# Designing a nanobody against a DUF4369 domain-containing protein

The target is a DUF4369 domain-containing protein from Pedobacter yulinensis.

Target sequence: MTVKTIRCYVLLSVIISIGLGCKKAVQVQPPVKGDLKINLLGNMVPQTFDIENGMFAVIQFKGSHLKYRFDLNRIDANYYVGLLAAAQKTSTTIKVYVTKQTEIVSMEK

Starting nanobody, numbered sequentially along the chain: QVQLQESGGGLVQAGGSLRLSCAASGSSSEIENAGWYRQAPGKQREFVAISVDLKLLYAGSVKGRFTISRDNAKNTVYLQMNSLEPEDTAVYYCNVVYRDRDYWGQGTQVTVSA

Structure prediction before any mutation:
């Protein structure tokens, strides 16, 4: 079982209860509250990538006017920041999942 | 497997400086991304700094005072901490990514006295 597989089972605020049978929605995590819905944003190319208030990465994707936020306090933040930076550098897509329209909860190559 | 060894923590007076080091071993490849986090007693762990490619990201509370850097030849990550304040007192954790896996150090204590 690789670290990739483990990451399917996100999370956090006492979250991660779903181990090896990951169903992907899992980041699990969520946070997660029963009233939060995770939506597939799509295959996106990061255009800008900055930090706001010292706590969030702020991303704009090609073709969108919206600013998306990613929580840097997550235990897996360094990994996801790496995906964003690589995709920005090479102008390639990453598959992005969000909640509340603009809060990034996970990404996939 | 990559193993991380942190060092450089300790007791320092406010206004002082410390340099933390995090040496990665057990891998022949360079570190992909590196970060520092910290956790004060009774608080949640918080982001301090991340180095990925040419981007350097800092928490607002440390920007201008702390500098993350890397020496890829030594597979070592550093955190230079200047102008330390009592509020910087915490256990500092190194975090690196190698081949799509996160690795964490054991933590090193930094204590800043008034």
């Amino acid at each position: 079982m690789t670290v990739k597989t483990i990451r399917c089972y996100v999370l956090l605020s006492v979250i991660i209860s779903i181990g090896l049978g990951c169903k992907k929605a899992v980041q699990v995590q969520p946070p997660v509250k029963g009233d939060l819905k995770i939506n597939l944003l799509g295959n996106m190319v990061p255009q800008t990538f900055d930090i706001e208030n010292g706590m969030f990465a702020v991303i704009q994707f090609k073709g969108s006017h919206l600013k998306y936020r990613f929580d840097l306090n997550r235990i897996d933040a360094n990994y996801y920041v790496g995906l964003l930076a690589a995709a920005q550098k090479t102008s390639t897509t990453i598959k992005v999942y969000v909640t509340k329209q603009t809060e990034i909860v996970s990404m996939e190559k | 497997q990559v193993q991380l060894q942190e060092s450089g923590g300790g007791l320092v007076q406010a206004g002082g400086s410390l340099r933390l080091s995090c040496a990665a071993s057990g891998s022949s490849s360079e570190i992909e991304n590196a970060g520092w986090y910290r956790q004060a007693p009774g608080k949640q762990r918080e982001f301090v700094a991340i180095s990925v490619d040419l981007k350097l990201l800092y928490a607002g509370s440390v920007k201008g005072r702390f500098t993350i850097s890397r020496d890829n030849a030594k597979n070592t990550v550093y955190l230079q901490m200047n102008s330390l304040e009592p509020e910087d007192t915490a256990v500092y954790y190194c975090n690196v990514v190698y081949r799509d896996r996160d690795y964490w150090g054991q933590g090193t204590q930094v204590t800043v006295s008034a």

All structures and binding outcomes here are predicted by computation; none is measured in the laboratory.

1. The first round applies I50K, L57I and V97I to the starting nanobody, and computed binding goes down sharply. In the parent, the best design so far, Ile50 in CDR2 rests against target Asn78 and Val81, Leu57 against target Phe49, Ile51 and Val81, and Val97 in CDR3 against target Asn78 and Tyr79. The variant cannot be placed reliably on the target. Burying a charged lysine beside Val81 is a plausible cause, though the three changes cannot be separated. The parent is kept.

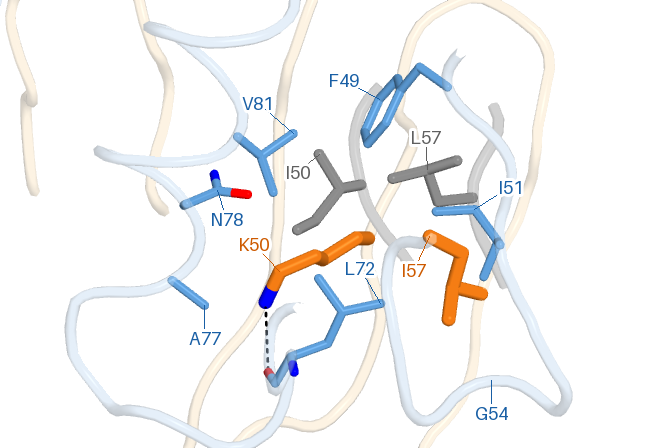
I50K and L57I near target Phe49, Ile51, Asn78 and Val81, with old side chains in gray, new ones in orange and target residues in blue. Only one of the repeated predictions is pictured each time, with dashes for its possible hydrogen bonds; the description keeps to bonds found in a majority of the models.

2. With V52I, D53R and D100N, the design is far less likely to bind, by the model, and is set aside. The parent's Val52 meets Val81 and Ala85 on a target helix, while its Asp53 and Asp100 form salt bridges with target Lys89 and Lys109. The variant has no dependable bound structure. Any of the changes could contribute, but arginine facing Lys89 would turn attraction into repulsion.

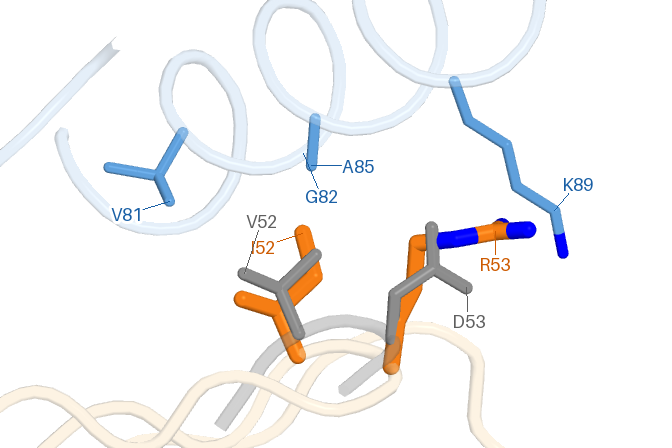
V52I and D53R near target Val81, Ala85 and Lys89.

3. I50V alone ranks far lower than the parent and is dropped. Valine is only one carbon shorter than isoleucine, yet the model no longer settles on a complex. The binder probably needs the full reach of Ile50 to fill the space against target Asn78 and Val81.

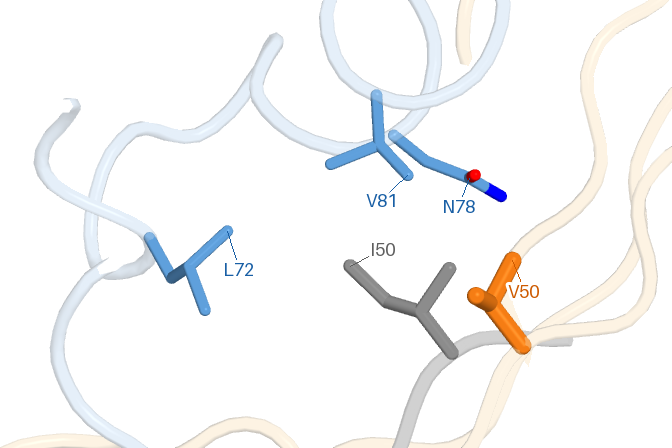
I50V near target Leu72, Asn78 and Val81.

4. Combining N33I, I50E and D100E gives a much poorer predicted binder, so the parent stays. No trustworthy arrangement of the two proteins emerges. In CDR1, an isoleucine side chain cannot reproduce Asn33's hydrogen bond to the backbone of target Asn78, and Glu50 would bring a charge against target Val81. Either could be costly, and the longer acid at binder position 100 is not tested separately.

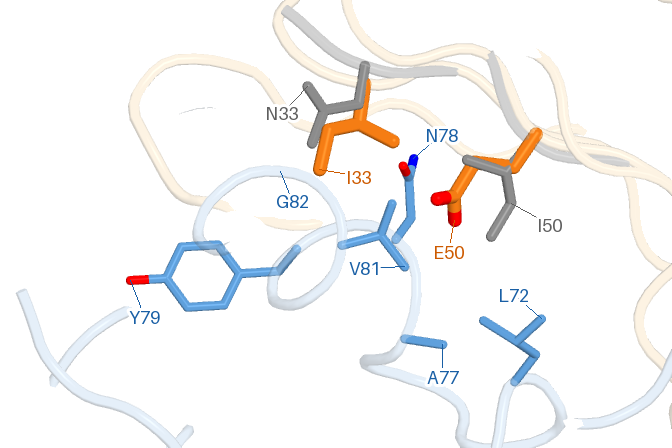
I50E and N33I, overlaid on the parent's pose, near target Leu72, Asn78 and Val81.

5. L57Y underperforms in silico and is not retained. Leucine at this CDR2 position fits among target Phe49, Ile51 and Val81, whereas with tyrosine the placement of the binder becomes uncertain. A rigid ring with a polar tip may be poorly matched to this hydrophobic patch.

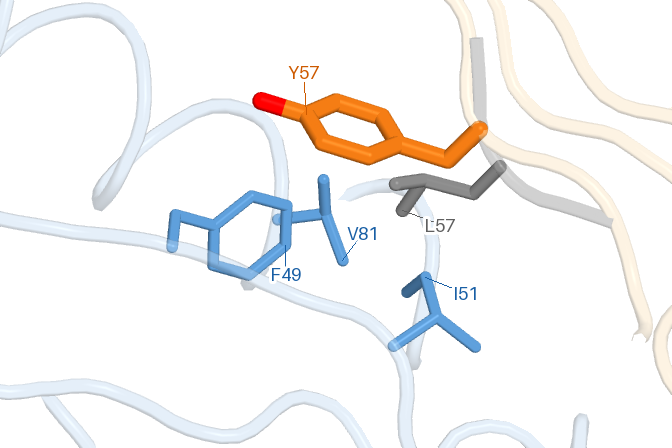
L57Y near target Phe49, Ile51 and Val81.

6. When A34W, I50V and L57I are made together, computed binding goes down and the parent stands. Trp34, like the alanine before it, only grazes target Asn78. Val50 keeps Asn78 but loses target Val81, and Ile57 keeps only Ile51 of its three target partners. Binder Val52 also loses target Ala85, and binder Asn95 its backbone hydrogen bond to Asn78. Thinner hydrophobic packing is a likely explanation, although the contacts do not show why the loss is milder than with I50V alone.

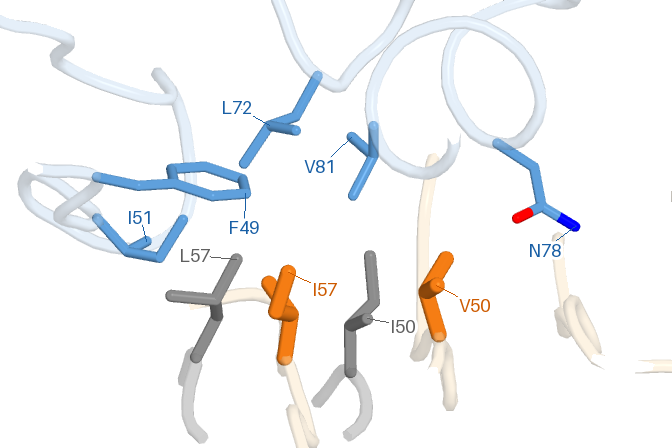
L57I and I50V near target Phe49, Ile51, Asn78 and Val81.

7. R101E, in CDR3, ranks about level with the parent and is not adopted. Arg101 has no lasting partner, while Glu101 forms a salt bridge with target Lys4, and binder Val2 and Tyr103 pick up target Thr2. Meanwhile, binder Asn95 loses its backbone hydrogen bond to target Asn78. The gains near the target's N-terminus may be worth little, or may be offset by that loss.

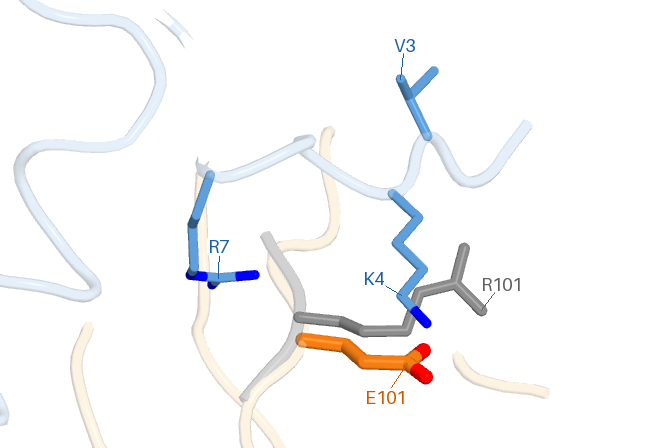
R101E near target Val3, Lys4 and Arg7.

8. After D102K, computed binding is essentially unchanged, and the parent remains. Asp102 in CDR3 brushes target Ile75, Asp76 and Tyr79, and lysine lies more closely against the last two. It forms no salt bridge with Asp76, which may be why reversing the charge earns nothing.

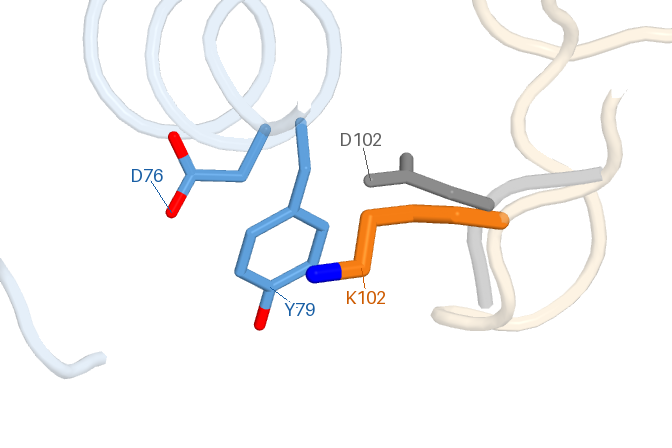
D102K, with the old binder overlaid on the new pose, near target Asp76 and Tyr79.

9. A59G leaves the design about as likely to bind, by the model, and is not taken forward. Both alanine and glycine at this CDR2 position make only glancing contact with target Gly54, so the lost methyl group appears to contribute little.

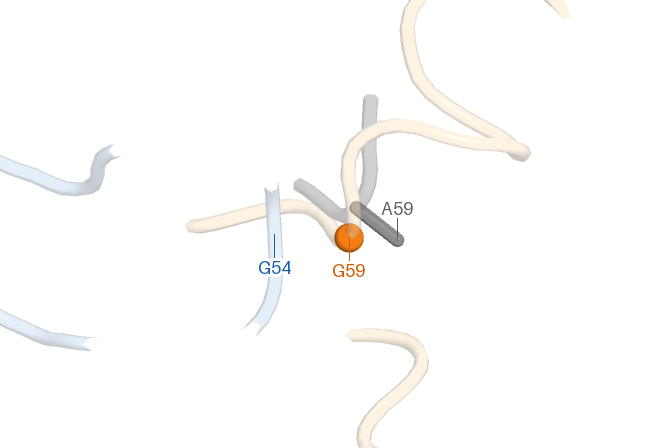
A59G near target Gly54.

10. The set N33S, V97I and R101V performs much like the parent in silico and does not replace it. Ser33 hydrogen-bonds to target Asn78 through both its backbone and its side chain. Ile97 keeps valine's contacts with target Asn78 and Tyr79, and Val101, like arginine, finds no stable partner. A small polar residue at 33 and a slightly larger hydrophobic one at 97 seem to be tolerated.

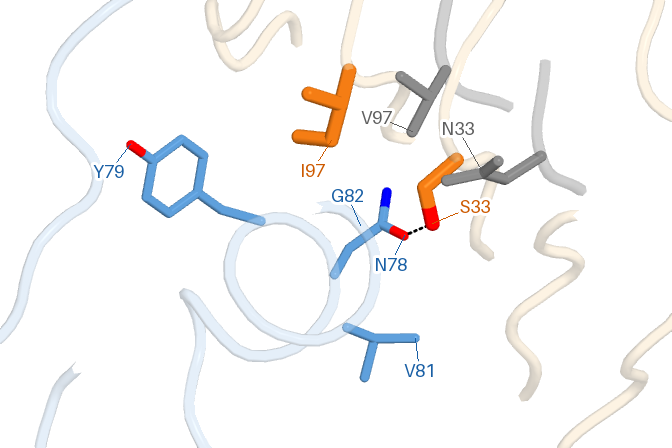
N33S and V97I near target Asn78, Tyr79 and Val81.

11. V52A outperforms the parent in silico and becomes the new parent. Valine touches target Val81 and Ala85, while alanine touches only Val81, so added contact is not the explanation. A smaller side chain may let CDR2 sit more comfortably against the helix. That reading also fits round 2, where the bulkier isoleucine is one of three changes.

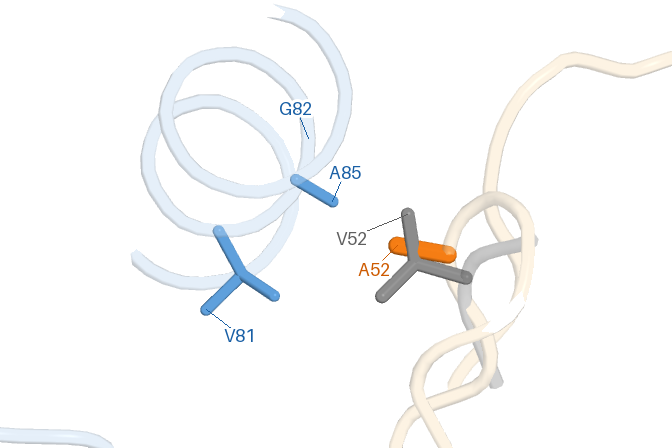
V52A near target Val81, Gly82 and Ala85.

12. D102S makes no appreciable difference to computed binding and is left out. Serine gives up the aspartate's faint contacts with target Ile75, Asp76, Asn78 and Tyr79, and framework Tyr37 of the binder loses a hydrogen bond to the backbone of target Leu72. As in round 8, position 102 appears to carry little of the interface.

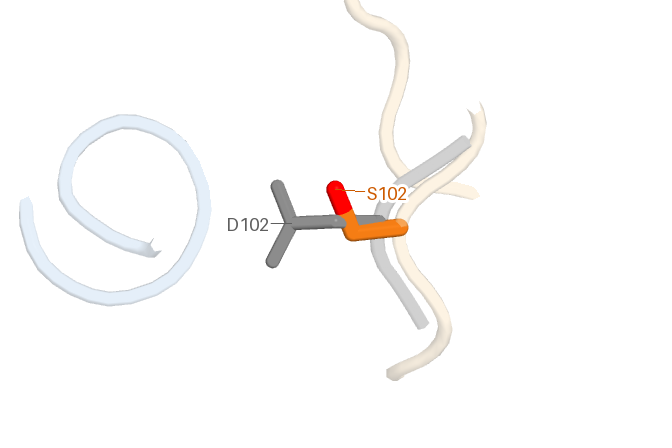
D102S, with the old binder overlaid on the new pose and no target residue close enough to be drawn.

13. A variant with N33Q, G35P and D102R ranks far lower and is discarded. In the parent, Asn33 hydrogen-bonds to target Asn78, Gly35 lies just within reach of it, and Asp102 skims the surface nearby. The variant yields no credible complex. Glutamine may be too long for those hydrogen bonds, and proline may distort the binder's backbone. Arginine is a weaker suspect, since lysine is tolerated at 102.

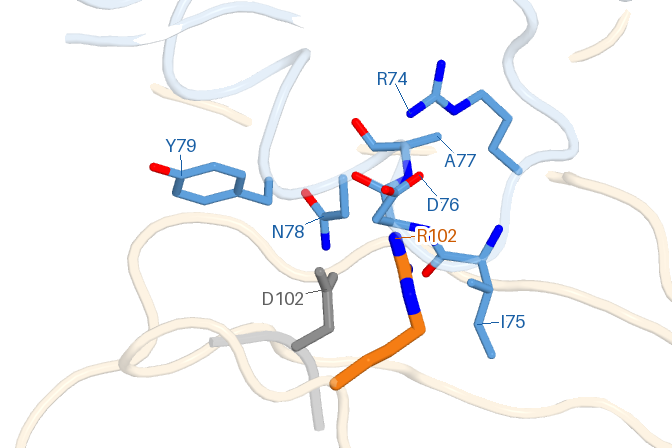
D102R, overlaid on the parent's pose, near target Ile75, Asp76, Asn78 and Tyr79.

14. With N33S, V96Y and D100E, the design is less likely to bind, by the model, and the parent is kept. Ser33 preserves the hydrogen bonds to target Asn78, and Tyr96 is as marginal a contact as valine. Glu100 retains both the contact with target Tyr79 and the salt bridge to Lys109. The contacts do not explain the decline, though the tolerance of Ser33 in round 10 points toward the other two changes.

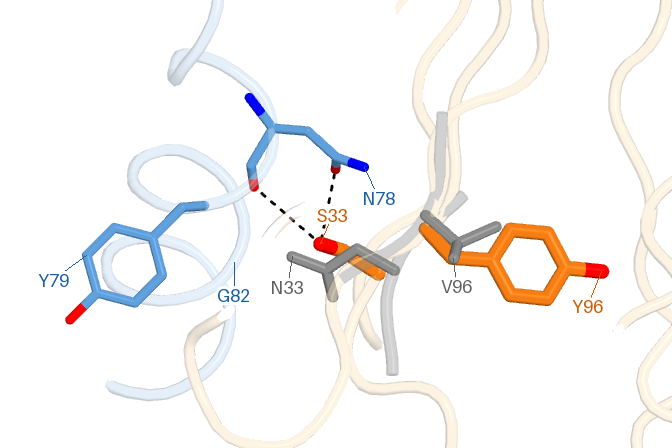
N33S and V96Y near target Asn78, Tyr79 and Gly82.

15. A59Q, D100S and D102N together rank about the same as the parent, which stays. Gln59 and Asn102 sit more firmly against target Gly54 and Asp76, respectively. Ser100 keeps target Tyr79 but loses the salt bridge to Lys109. In the binder's framework, Trp104 gains a hydrogen bond to the backbone of target Ile75 as Arg45 loses touch with that residue. The Lys109 bridge thus seems dispensable, at least alongside these gains.

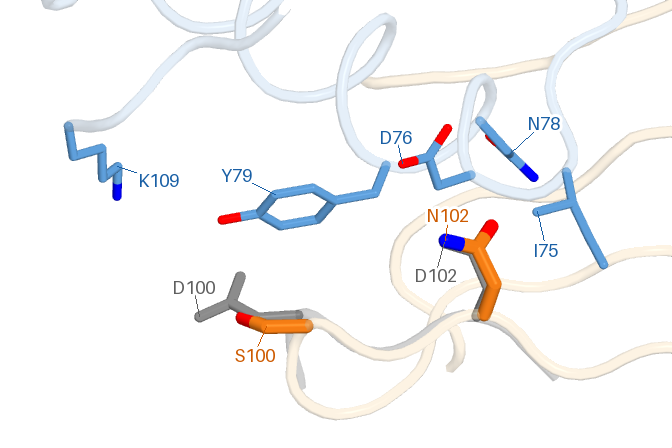
D102N and D100S near target Asp76, Tyr79 and Lys109.

16. Making N33S, D53E and V97I produces a better predicted binder, and all three pass into the new parent. Glu53 keeps the salt bridge to target Lys89, and its longer side chain also lies along target Ala85, Ala86 and Lys89. Ser33 adds a hydrogen bond from its own backbone to target Asn78, and Ile97 holds target Asn78 and Tyr79, while binder Leu57 loses target Phe49. Because N33S and V97I bring no gain in round 10, D53E is a plausible contributor, but it is never isolated and the parent now carries Ala52.

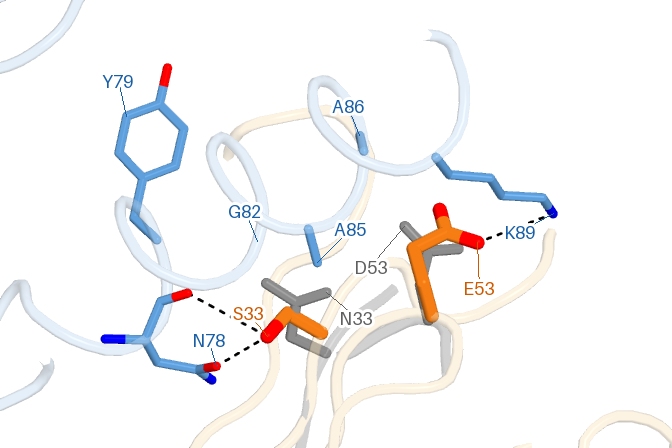
D53E and N33S near target Asn78, Ala85, Ala86 and Lys89.

17. L57F ranks lower than the parent and is not carried forward. Leucine now contacts target Ile51, Leu72 and Val81, and phenylalanine trades Leu72 for Phe49. Binder Tyr37 gains a hydrogen bond to the backbone of target Asn78, but Ser33 loses the one from its own backbone to that residue. Taken with the tyrosine and isoleucine variants, this suggests that the patch suits leucine's shape and that hydrophobicity alone is not enough.

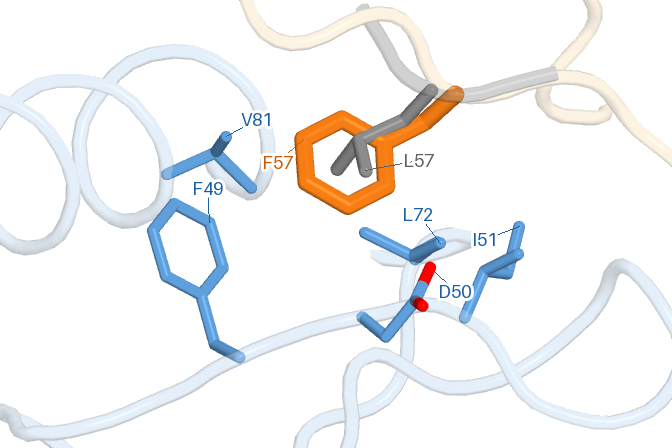
L57F near target Phe49, Ile51, Leu72 and Val81.

18. With E32Q, L54D and Y98I, computed binding goes up, and all three changes are kept. Binder positions 32 and 98 have no persistent target contact before or after. Asp54 in CDR2 comes just within reach of target Lys89, which leucine does not. A second acid near that lysine may help electrostatically, but the contacts explain little and no single change can be credited.

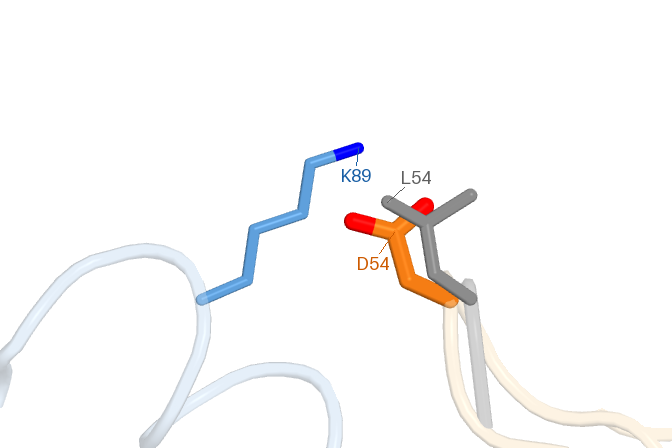
L54D near target Lys89.

The best design overall is the one from round 18, carrying E32Q, N33S, V52A, D53E, L54D, V97I and Y98I. It is a far better predicted binder than the starting nanobody, and its interface is modelled with confidence.

Final sequence: QVQLQESGGGLVQAGGSLRLSCAASGSSSEIQSAGWYRQAPGKQREFVAISAEDKLLYAGSVKGRFTISRDNAKNTVYLQMNSLEPEDTAVYYCNVIIRDRDYWGQGTQVTVSA

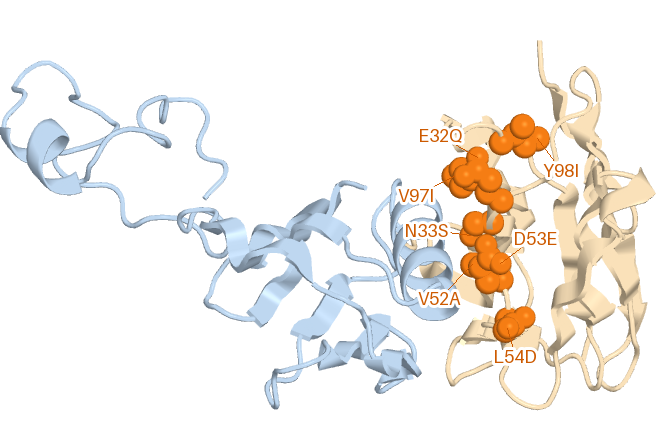
The final complex, with the target in pale blue, the binder in pale orange and the side chains that differ from the start as orange spheres.

The predictions favor a binder built around target Asn78 and Val81. Asn78 takes hydrogen bonds from short polar residues, serine or asparagine at binder position 33 and asparagine at 95, while valine or isoleucine at 97 covers Asn78 and Tyr79. Val81 and its hydrophobic neighbors are best served by isoleucine at 50, leucine at 57 and a small alanine at 52. Target Lys89 pairs with an acid at binder position 53, glutamate in the best design, with Asp54 nearby. Binder Tyr37, Arg45, Phe47 and Trp104 line the target stretch from Leu72 to Ile75, and binder Lys55 meets target Phe49, though none of these is varied.

The predictions argue against shortening Ile50 or putting an aromatic ring at 57. Less certainly, because these changes come in groups, they disfavor a charge at 50, isoleucine at 57, arginine at 53, isoleucine or glutamine at 33, proline at 35, tyrosine at 96 and glutamate at 100. Extra contacts from binder positions 59, 101 and 102 bring no computed gain.